# Nanobody design against a bacterial effector binding domain protein

The target is a bacterial transcription activator effector binding domain-containing protein.

Target sequence: MTIPRPTGLRRVGAQTVLSLRRRISIDELDDHIESSMRLLECLAPVAAPHFVVYCDGLETGKDGTVEVCQPVDEHAPHHQDLPAAVVRRIEDAHCEAWVTVTRAELAYPEIDDVYDELDAACRRRGWERHGAPREVYWANWDFLRMDDPACDVCFPIVDPDLALP

Starting nanobody: EVQLVESGGGLVQPGGSLRLSCAASGFNFRFFTMSWVRQAPGKGLEWVATISGNGGSTDYVDSVKGRFTISRDNAKKSLYLQMNSLRAEDTAVYYCAATPSAYEVLDLEGGYRGQGTLVTVSS

In silico complex, binder last:
Amino acid sequence: MTIPRPTGLRRVGAQTVLSLRRRISIDELDDHIESSMRLLECLAPVAAPHFVVYCDGLETGKDGTVEVCQPVDEHAPHHQDLPAAVVRRIEDAHCEAWVTVTRAELAYPEIDDVYDELDAACRRRGWERHGAPREVYWANWDFLRMDDPACDVCFPIVDPDLALP
Amino acid sequence: EVQLVESGGGLVQPGGSLRLSCAASGFNFRFFTMSWVRQAPGKGLEWVATISGNGGSTDYVDSVKGRFTISRDNAKKSLYLQMNSLRAEDTAVYYCAATPSAYEVLDLEGGYRGQGTLVTVSS
Repeated sequence: MTIPRPTGLRRVGAQTVLSLRRRISIDELDDHIESSMRLLECLAPVAAPHFVVYCDGLETGKDGTVEVCQPVDEHAPHHQDLPAAVVRRIEDAHCEAWVTVTRAELAYPEIDDVYDELDAACRRRGWERHGAPREVYWANWDFLRMDDPACDVCFPIVDPDLALP
Repeated sequence: EVQLVESGGGLVQPGGSLRLSCAASGFNFRFFTMSWVRQAPGKGLEWVATISGNGGSTDYVDSVKGRFTISRDNAKKSLYLQMNSLRAEDTAVYYCAATPSAYEVLDLEGGYRGQGTLVTVSS
């Protein structure tokens, strides 16, 4: 018997981010995430955990656009002082359904079951999905074992308090 | 290894005091909002108190206001709950929980939490 993994509904405040977007194959995903985080950390201090936006579908045989985001404070460089590929932007405030997953569960194809489960939970609760899924990498990857909790999988949704009855 | 380890629980008489501690590792502590939640026997989780990453903002459930104080030491990566004027209804397992600072959990299933420390308030 294991303790149920953390999951639920949360609000996310607006965040200034530095980010890198690339169209990649699934085989390139881990390298894209790791190298992007390393580059962004060289440009500015991290203000909150990195997150990854899956801008369109990414699967075996289909490339997808993946944005790696580093939250930063107001002192971070502006576009004229950034490498051409790096974007400074606002990640808008939103509401999201979320679930914490282990490092092992992030692997393809195991992650598909997590996405399916979270989608089913949104349908059961009447939460309307809105926007691209995210993964929030809050753990220290250097010391993670495969069964350690590692990140949150997140589906943005229309804020239930703003939805008409 | 990501860890939240609670300690300081025990048996105490009504009106007594306890100080709970939570040691954190495996993530950048100062960028996380930290909370205490509790679970009384046979009941669901109840949020108790929250403290912002820099310690500048705190909030408490009404039933503990004036009796409990949440605090943190970012250099030691530690979270604390000072519990005074304890009552029988405070009997519960107390968990510390962590959430990234930009995030506000809307139910108590959220965030990473430790294994808990038992507080028993009994005559």

All structures and binding changes described here are computational predictions, not experimental observations.

## Round 1

Upon changing the nanobody's phenylalanine 31 to arginine, proline 100 to alanine and valine 105 to tyrosine, the complex is predicted to form far less readily. Originally, Phe31 in CDR1 rests on the target's Val46, Ala47 and Ala48. In CDR3, Pro100 meets target Pro49, and Val105 grazes target Leu9 and Arg10. The variant cannot be placed reliably. A charge may suit that nonpolar loop poorly, but the replacements cannot be separated. The starting design remains the parent sequence, the best so far.

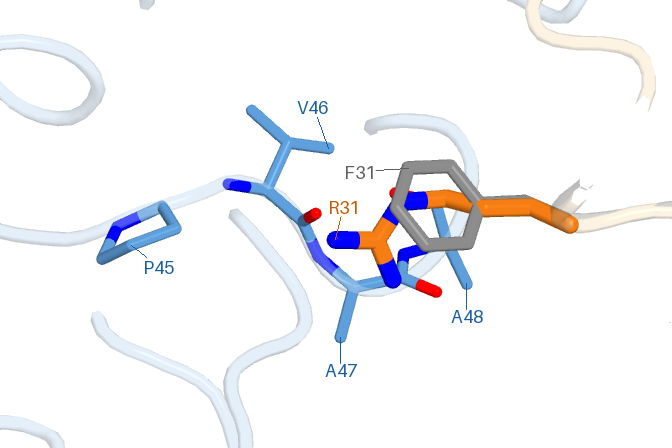
Phenylalanine 31 to arginine, overlaid on the parent pose near target Val46 to Ala48, with the old side chain gray, the new orange and target residues blue. These views use one predicted model apiece and draw its polar contacts as dashes; the description keeps to bonds found in a majority of the models.

## Round 2

The variant with glutamate 104 to tyrosine and glycine 110 to proline seems, in the model, to bind far less strongly. In the parent's CDR3, Glu104 pairs backbone to backbone with target Arg11, and Gly110 skims target Pro6, Thr7 and Trp98. No convincing complex emerges, perhaps because proline restricts the loop.

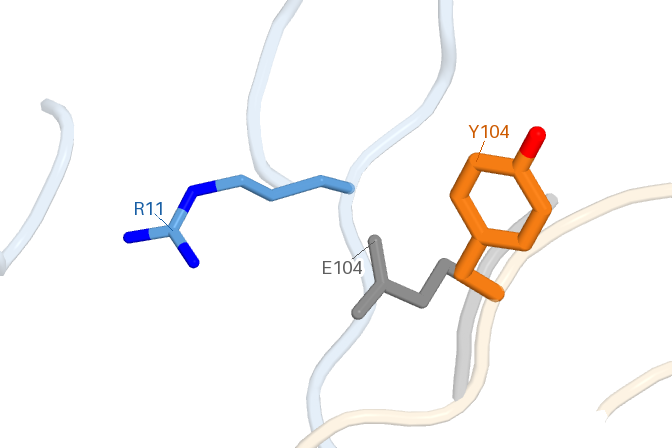
Glutamate 104 to tyrosine, beside target Arg11.

## Round 3

Consider glycine 26 to phenylalanine, glutamate 104 to tyrosine and valine 105 to proline. Together they help predicted binding, and all enter the parent sequence. Tyr104 keeps the backbone hydrogen bond to target Arg11 and adds packing against it. Phe26 in CDR1 gives up glycine's backbone bond to target Asn140 and only brushes Trp138, while Pro105 stays as peripheral as valine.

Nearby, binder Asp107 now lies against target Gly8 and Leu9 and hydrogen bonds to the Leu9 backbone. CDR3 may sit better along this strand, though no single replacement can take the credit.

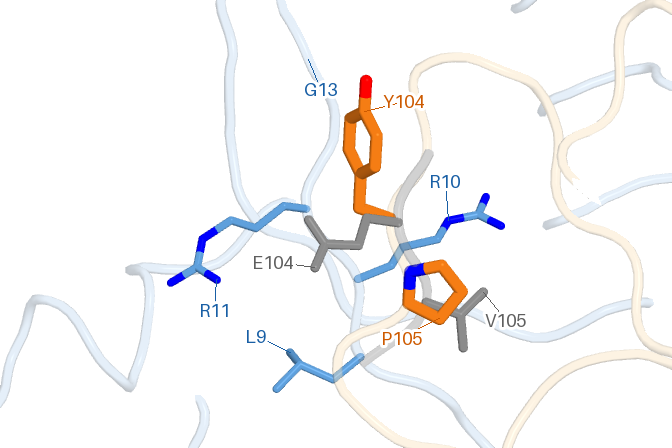
Glutamate 104 to tyrosine and valine 105 to proline, along target Leu9, Arg10 and Arg11.

## Round 4

Phenylalanine 31 to asparagine and glycine 110 to isoleucine, placed in the parent sequence, shift predicted binding unfavorably. Of the target's Val46 to Ala48 patch, the smaller, polar Asn31 reaches only Ala48. Ile110 finds no lasting contact, and binder Asp107 loses its hydrogen bond to target Leu9. Poorer nonpolar coverage plausibly contributes.

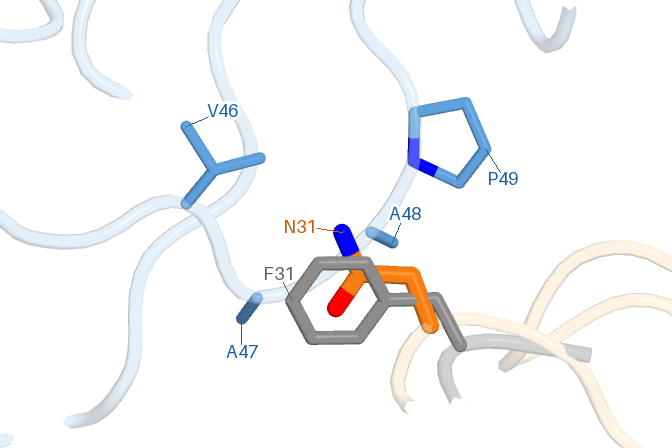
Phenylalanine 31 to asparagine, facing target Val46 to Pro49.

## Round 5

With proline 100 to tyrosine and aspartate 107 to proline, predicted binding weakens sharply. The parent's Pro100 sits against target Pro49, and its Asp107 bonds to the target's Leu9 backbone and forms a salt bridge with target Arg125. The variant has no dependable placement. Proline cannot supply aspartate's polar interactions, and tyrosine may be too bulky at 100.

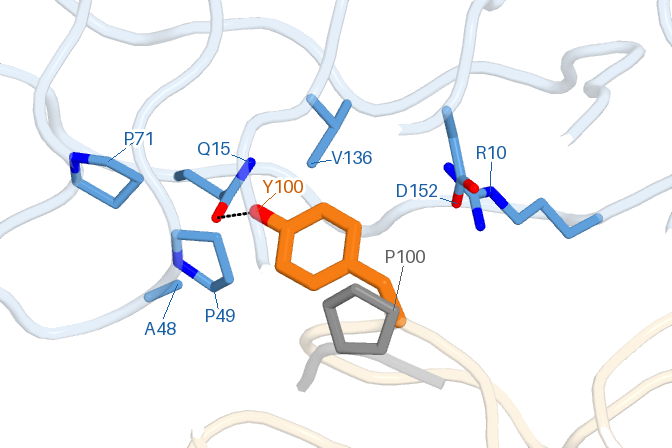
Proline 100 to tyrosine, among target Arg10, Pro49 and Val136.

## Round 6

Upon changing phenylalanine 26 to glycine, tyrosine 104 to aspartate and glycine 111 to proline, the modelled complex forms much less readily. This removes the rings that brush target Trp138 and lean on target Arg11, and stiffens CDR3 near target Trp98 and Thr100. Without a trustworthy structure, the cause stays open.

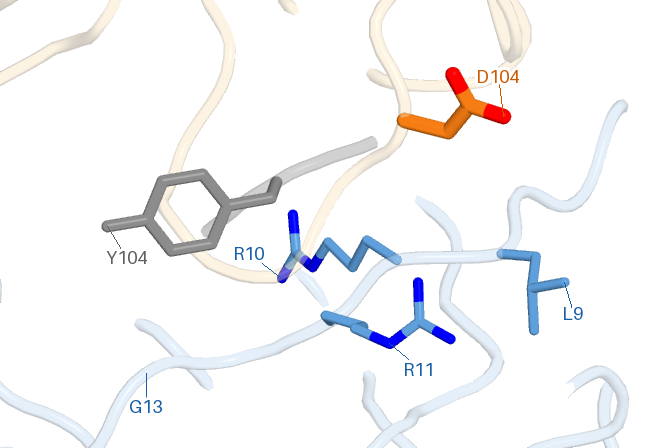
Tyrosine 104 to aspartate, overlaid on the parent pose near target Leu9 to Arg11.

## Round 7

The variant with phenylalanine 26 to glycine and alanine 102 to glycine is expected to bind far less strongly than the parent sequence. The parent's Ala102 shares a backbone hydrogen bond with target Gly13 and touches Gln15. Glycine could keep that bond, but the variant settles into no clear position, so contacts cannot explain the loss.

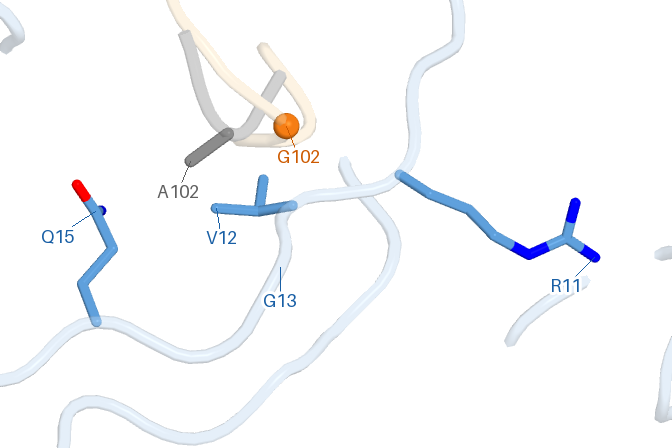
Alanine 102 to glycine, overlaid on the parent pose near target Gly13 and Gln15.

## Round 8

Take phenylalanine 26 to glycine with phenylalanine 31 to leucine. The pair badly hurts predicted binding. Leucine keeps the nonpolar character facing target Val46 to Ala48, yet no reliable complex results. Suspicion falls on Gly26, shared with the previous two rounds, although Phe26 makes little contact.

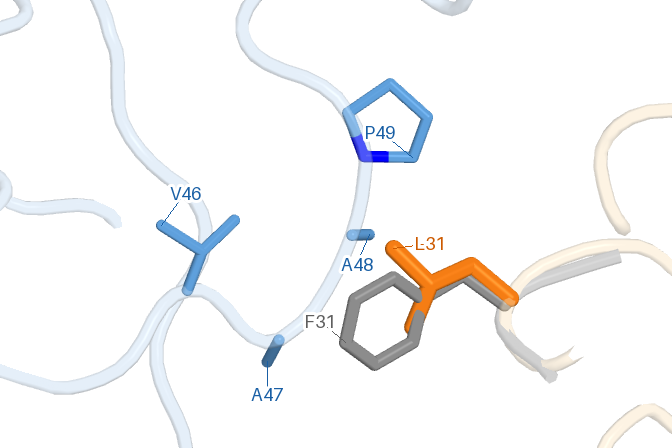
Phenylalanine 31 to leucine, overlaid on the parent pose at target Val46 to Pro49.

## Round 9

Tyrosine 104 to glutamate and glycine 110 to proline, introduced into the parent sequence, lower predicted binding. Glu104 retains the backbone bond to target Arg11 but loses tyrosine's packing, and Pro110 loses glycine's light contact with target Pro6 to Gly8 and Trp98. Binder Tyr112 leaves target Pro149 and hydrogen bonds to Trp138 and Asp152, apparently without compensating.

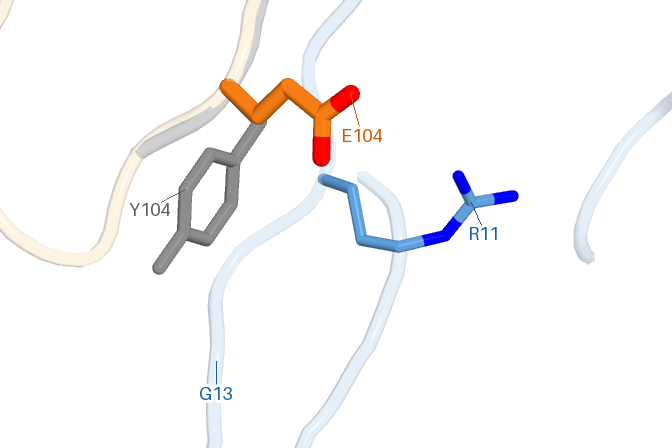
Tyrosine 104 to glutamate, beside target Arg11 and Gly13.

## Round 10

With phenylalanine 26 to glycine and glycine 110 to proline, computed binding weakens greatly. Gly26 recovers its backbone bond to target Asn140, but Pro110 has no stable partner and binder Asp107 slips off target Gly8. Round 9 also carries Pro110 and suffers less, suggesting that Phe26 matters more than its contacts imply, perhaps by shaping CDR1.

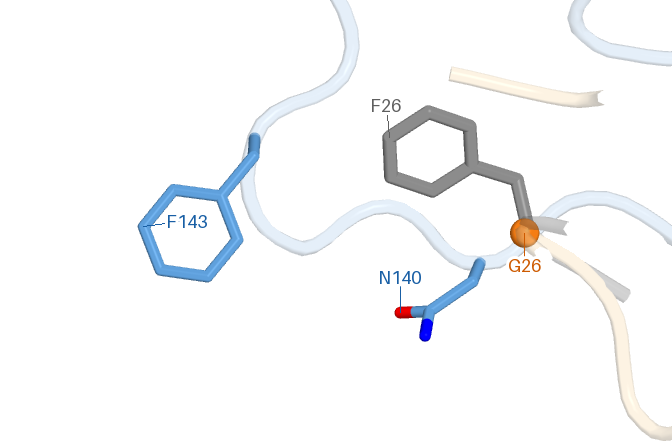
Phenylalanine 26 to glycine, near target Asn140 and Phe143.

## Round 11

Upon changing phenylalanine 31 to leucine and alanine 102 to glycine, the complex is predicted to form more readily, giving a new parent sequence. The nanobody shifts, with Leu31 keeping target Val46 and Ala48 and trading Ala47 for Pro49. Gly102 holds its backbone bond to target Gly13 but releases Gln15. Binder Asn28 gains a backbone bond to target Trp138, while binder Leu106 loses its bond to target Leu9.

Each replacement accompanied Gly26 in round 7 or 8. Those losses may therefore reflect Gly26, or these two replacements may need each other.

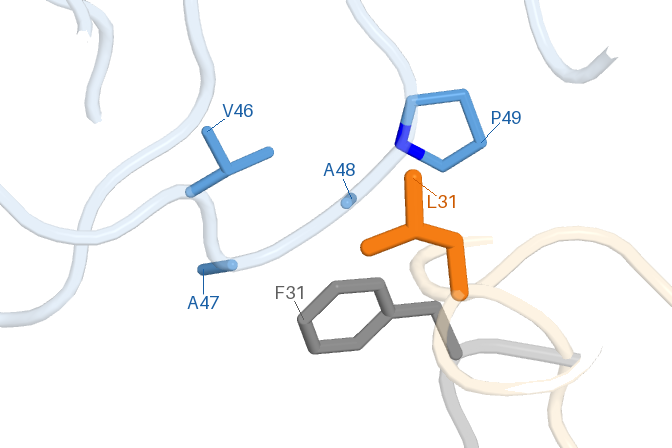
Phenylalanine 31 to leucine, against target Val46 to Pro49.

## Round 12

The variant with serine 101 to tyrosine and tyrosine 103 to leucine appears, by prediction, to bind much less strongly. In the parent's CDR3, Ser101 touches target Ala48, while Tyr103 lies across target Arg10, Arg11 and Val12 and hydrogen bonds to Glu96. The variant's placement is uncertain. Leucine lacks both ring and hydroxyl, and tyrosine at 101 may crowd the interface.

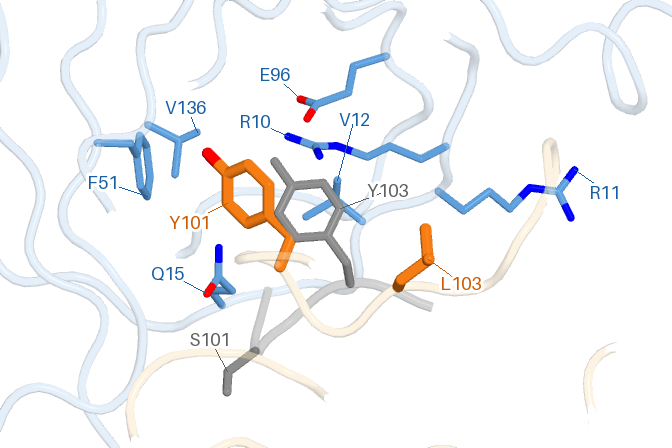
Serine 101 to tyrosine and tyrosine 103 to leucine, near target Arg10, Val12 and Glu96.

## Round 13

Now for phenylalanine 32 to methionine and tyrosine 104 to threonine. They help predicted binding, and both join the parent sequence. Flexible, nonpolar Met32 keeps the CDR1 contact with target Trp138. Thr104 keeps only the backbone bond to target Arg11, but its branched side chain favors extended conformations, which may suit strand pairing.

The nanobody moves again, bringing its Phe26 onto target Phe143 and its Leu31 onto target Ala47. Binder Tyr103 gains target Val136 while losing its Arg11 contact and Glu96 hydrogen bond. Either replacement could be responsible.

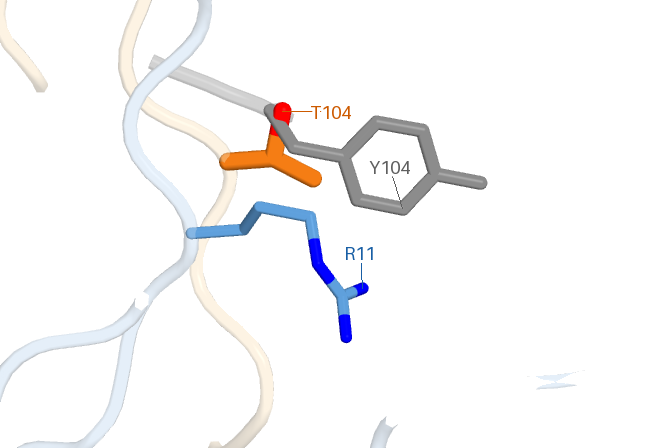
Tyrosine 104 to threonine, beside target Arg11.

## Round 14

Phenylalanine 26 to tryptophan and tyrosine 103 to histidine, placed in the parent sequence, shift predicted binding steeply downward. Trp26 keeps the backbone bond that Phe26 now makes with target Asn140, but rests on Trp138 instead of Phe143. The smaller His103 retains target Arg10 and Val12 but misses Val136, and binder Asp107 loses its bond to target Leu9. Any of these losses could matter.

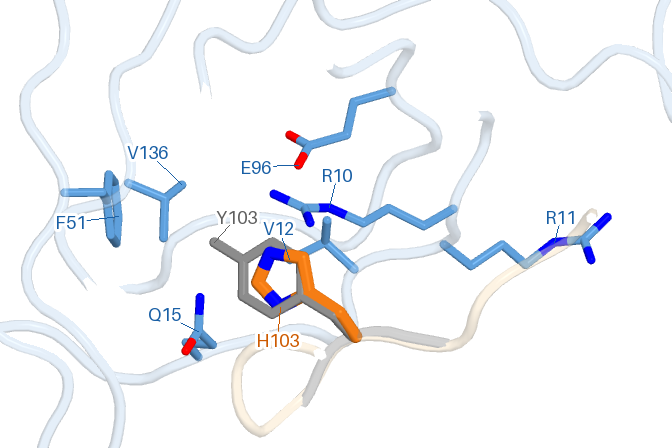
Tyrosine 103 to histidine, among target Arg10, Val12 and Val136.

## Round 15

With threonine 104 to glutamate and glutamate 109 to tryptophan, predicted binding weakens. The backbone bond to target Arg11 survives. Glu109 only skims target Pro6 and Thr7, and tryptophan finds no steady hold despite its size. Binder Asp107 again loses its hydrogen bond to target Leu9, a possible cause.

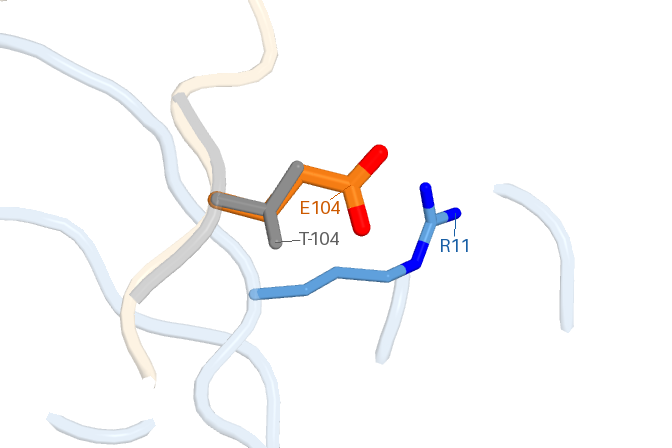
Threonine 104 to glutamate, beside target Arg11.

## Round 16

Upon changing threonine 104 to glutamate and aspartate 107 to glutamate, the modelled complex forms far less readily. Glu104 keeps the backbone bond to target Arg11 and adds packing, but Glu107 scarcely meets target Leu9, and binder Leu106 loses its bond and packing there too. Since the charge at 107 is unchanged, aspartate's shorter reach may be what fits.

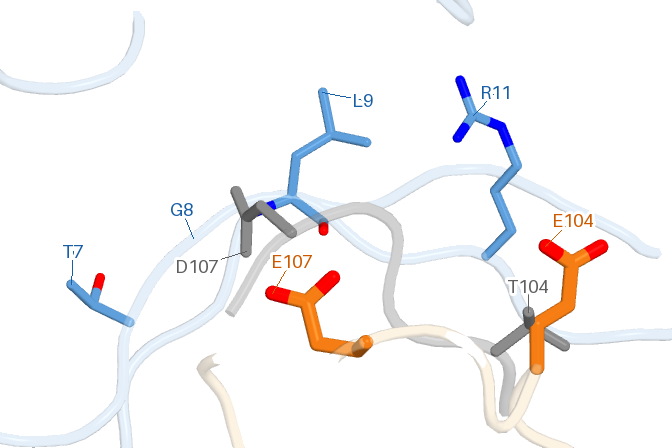
Threonine 104 to glutamate and aspartate 107 to glutamate, along target Gly8, Leu9 and Arg11.

## What this target wants

The best design comes from round 13 and is predicted to bind far better than the start, with a confidently modelled interface. It carries Phe26, Leu31, Met32, Gly102, Thr104 and Pro105.

Final nanobody: EVQLVESGGGLVQPGGSLRLSCAASFFNFRLMTMSWVRQAPGKGLEWVATISGNGGSTDYVDSVKGRFTISRDNAKKSLYLQMNSLRAEDTAVYYCAATPSGYTPLDLEGGYRGQGTLVTVSS

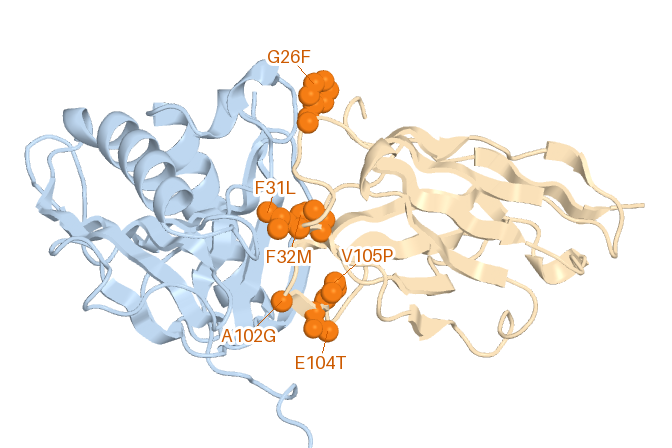
The final complex, with the target pale blue, the binder pale orange and side chains that differ from the start as orange spheres.

The predictions favor a CDR3 that follows the target's strand, with binder Gly102, Thr104 and Leu106 making backbone bonds to target Gly13, Arg11 and Leu9, respectively. They favor a tyrosine ring at 103 over target Arg10, Val12 and Val136, compact proline at 100 against target Pro49, and short aspartate at 107 for the target's Leu9 backbone.

In CDR1 they favor nonpolar side chains: Phe26 on target Phe143, Phe27 and Met32 on target Trp138, and Leu31 across target Val46 to Pro49.

They disfavor glycine at binder position 26, polar residues at 31, smaller residues at 103, acids at 104, replacing Asp107, and giving up the glycines at 110 and 111. Every replacement is tested alongside others, so these individual preferences remain inferences.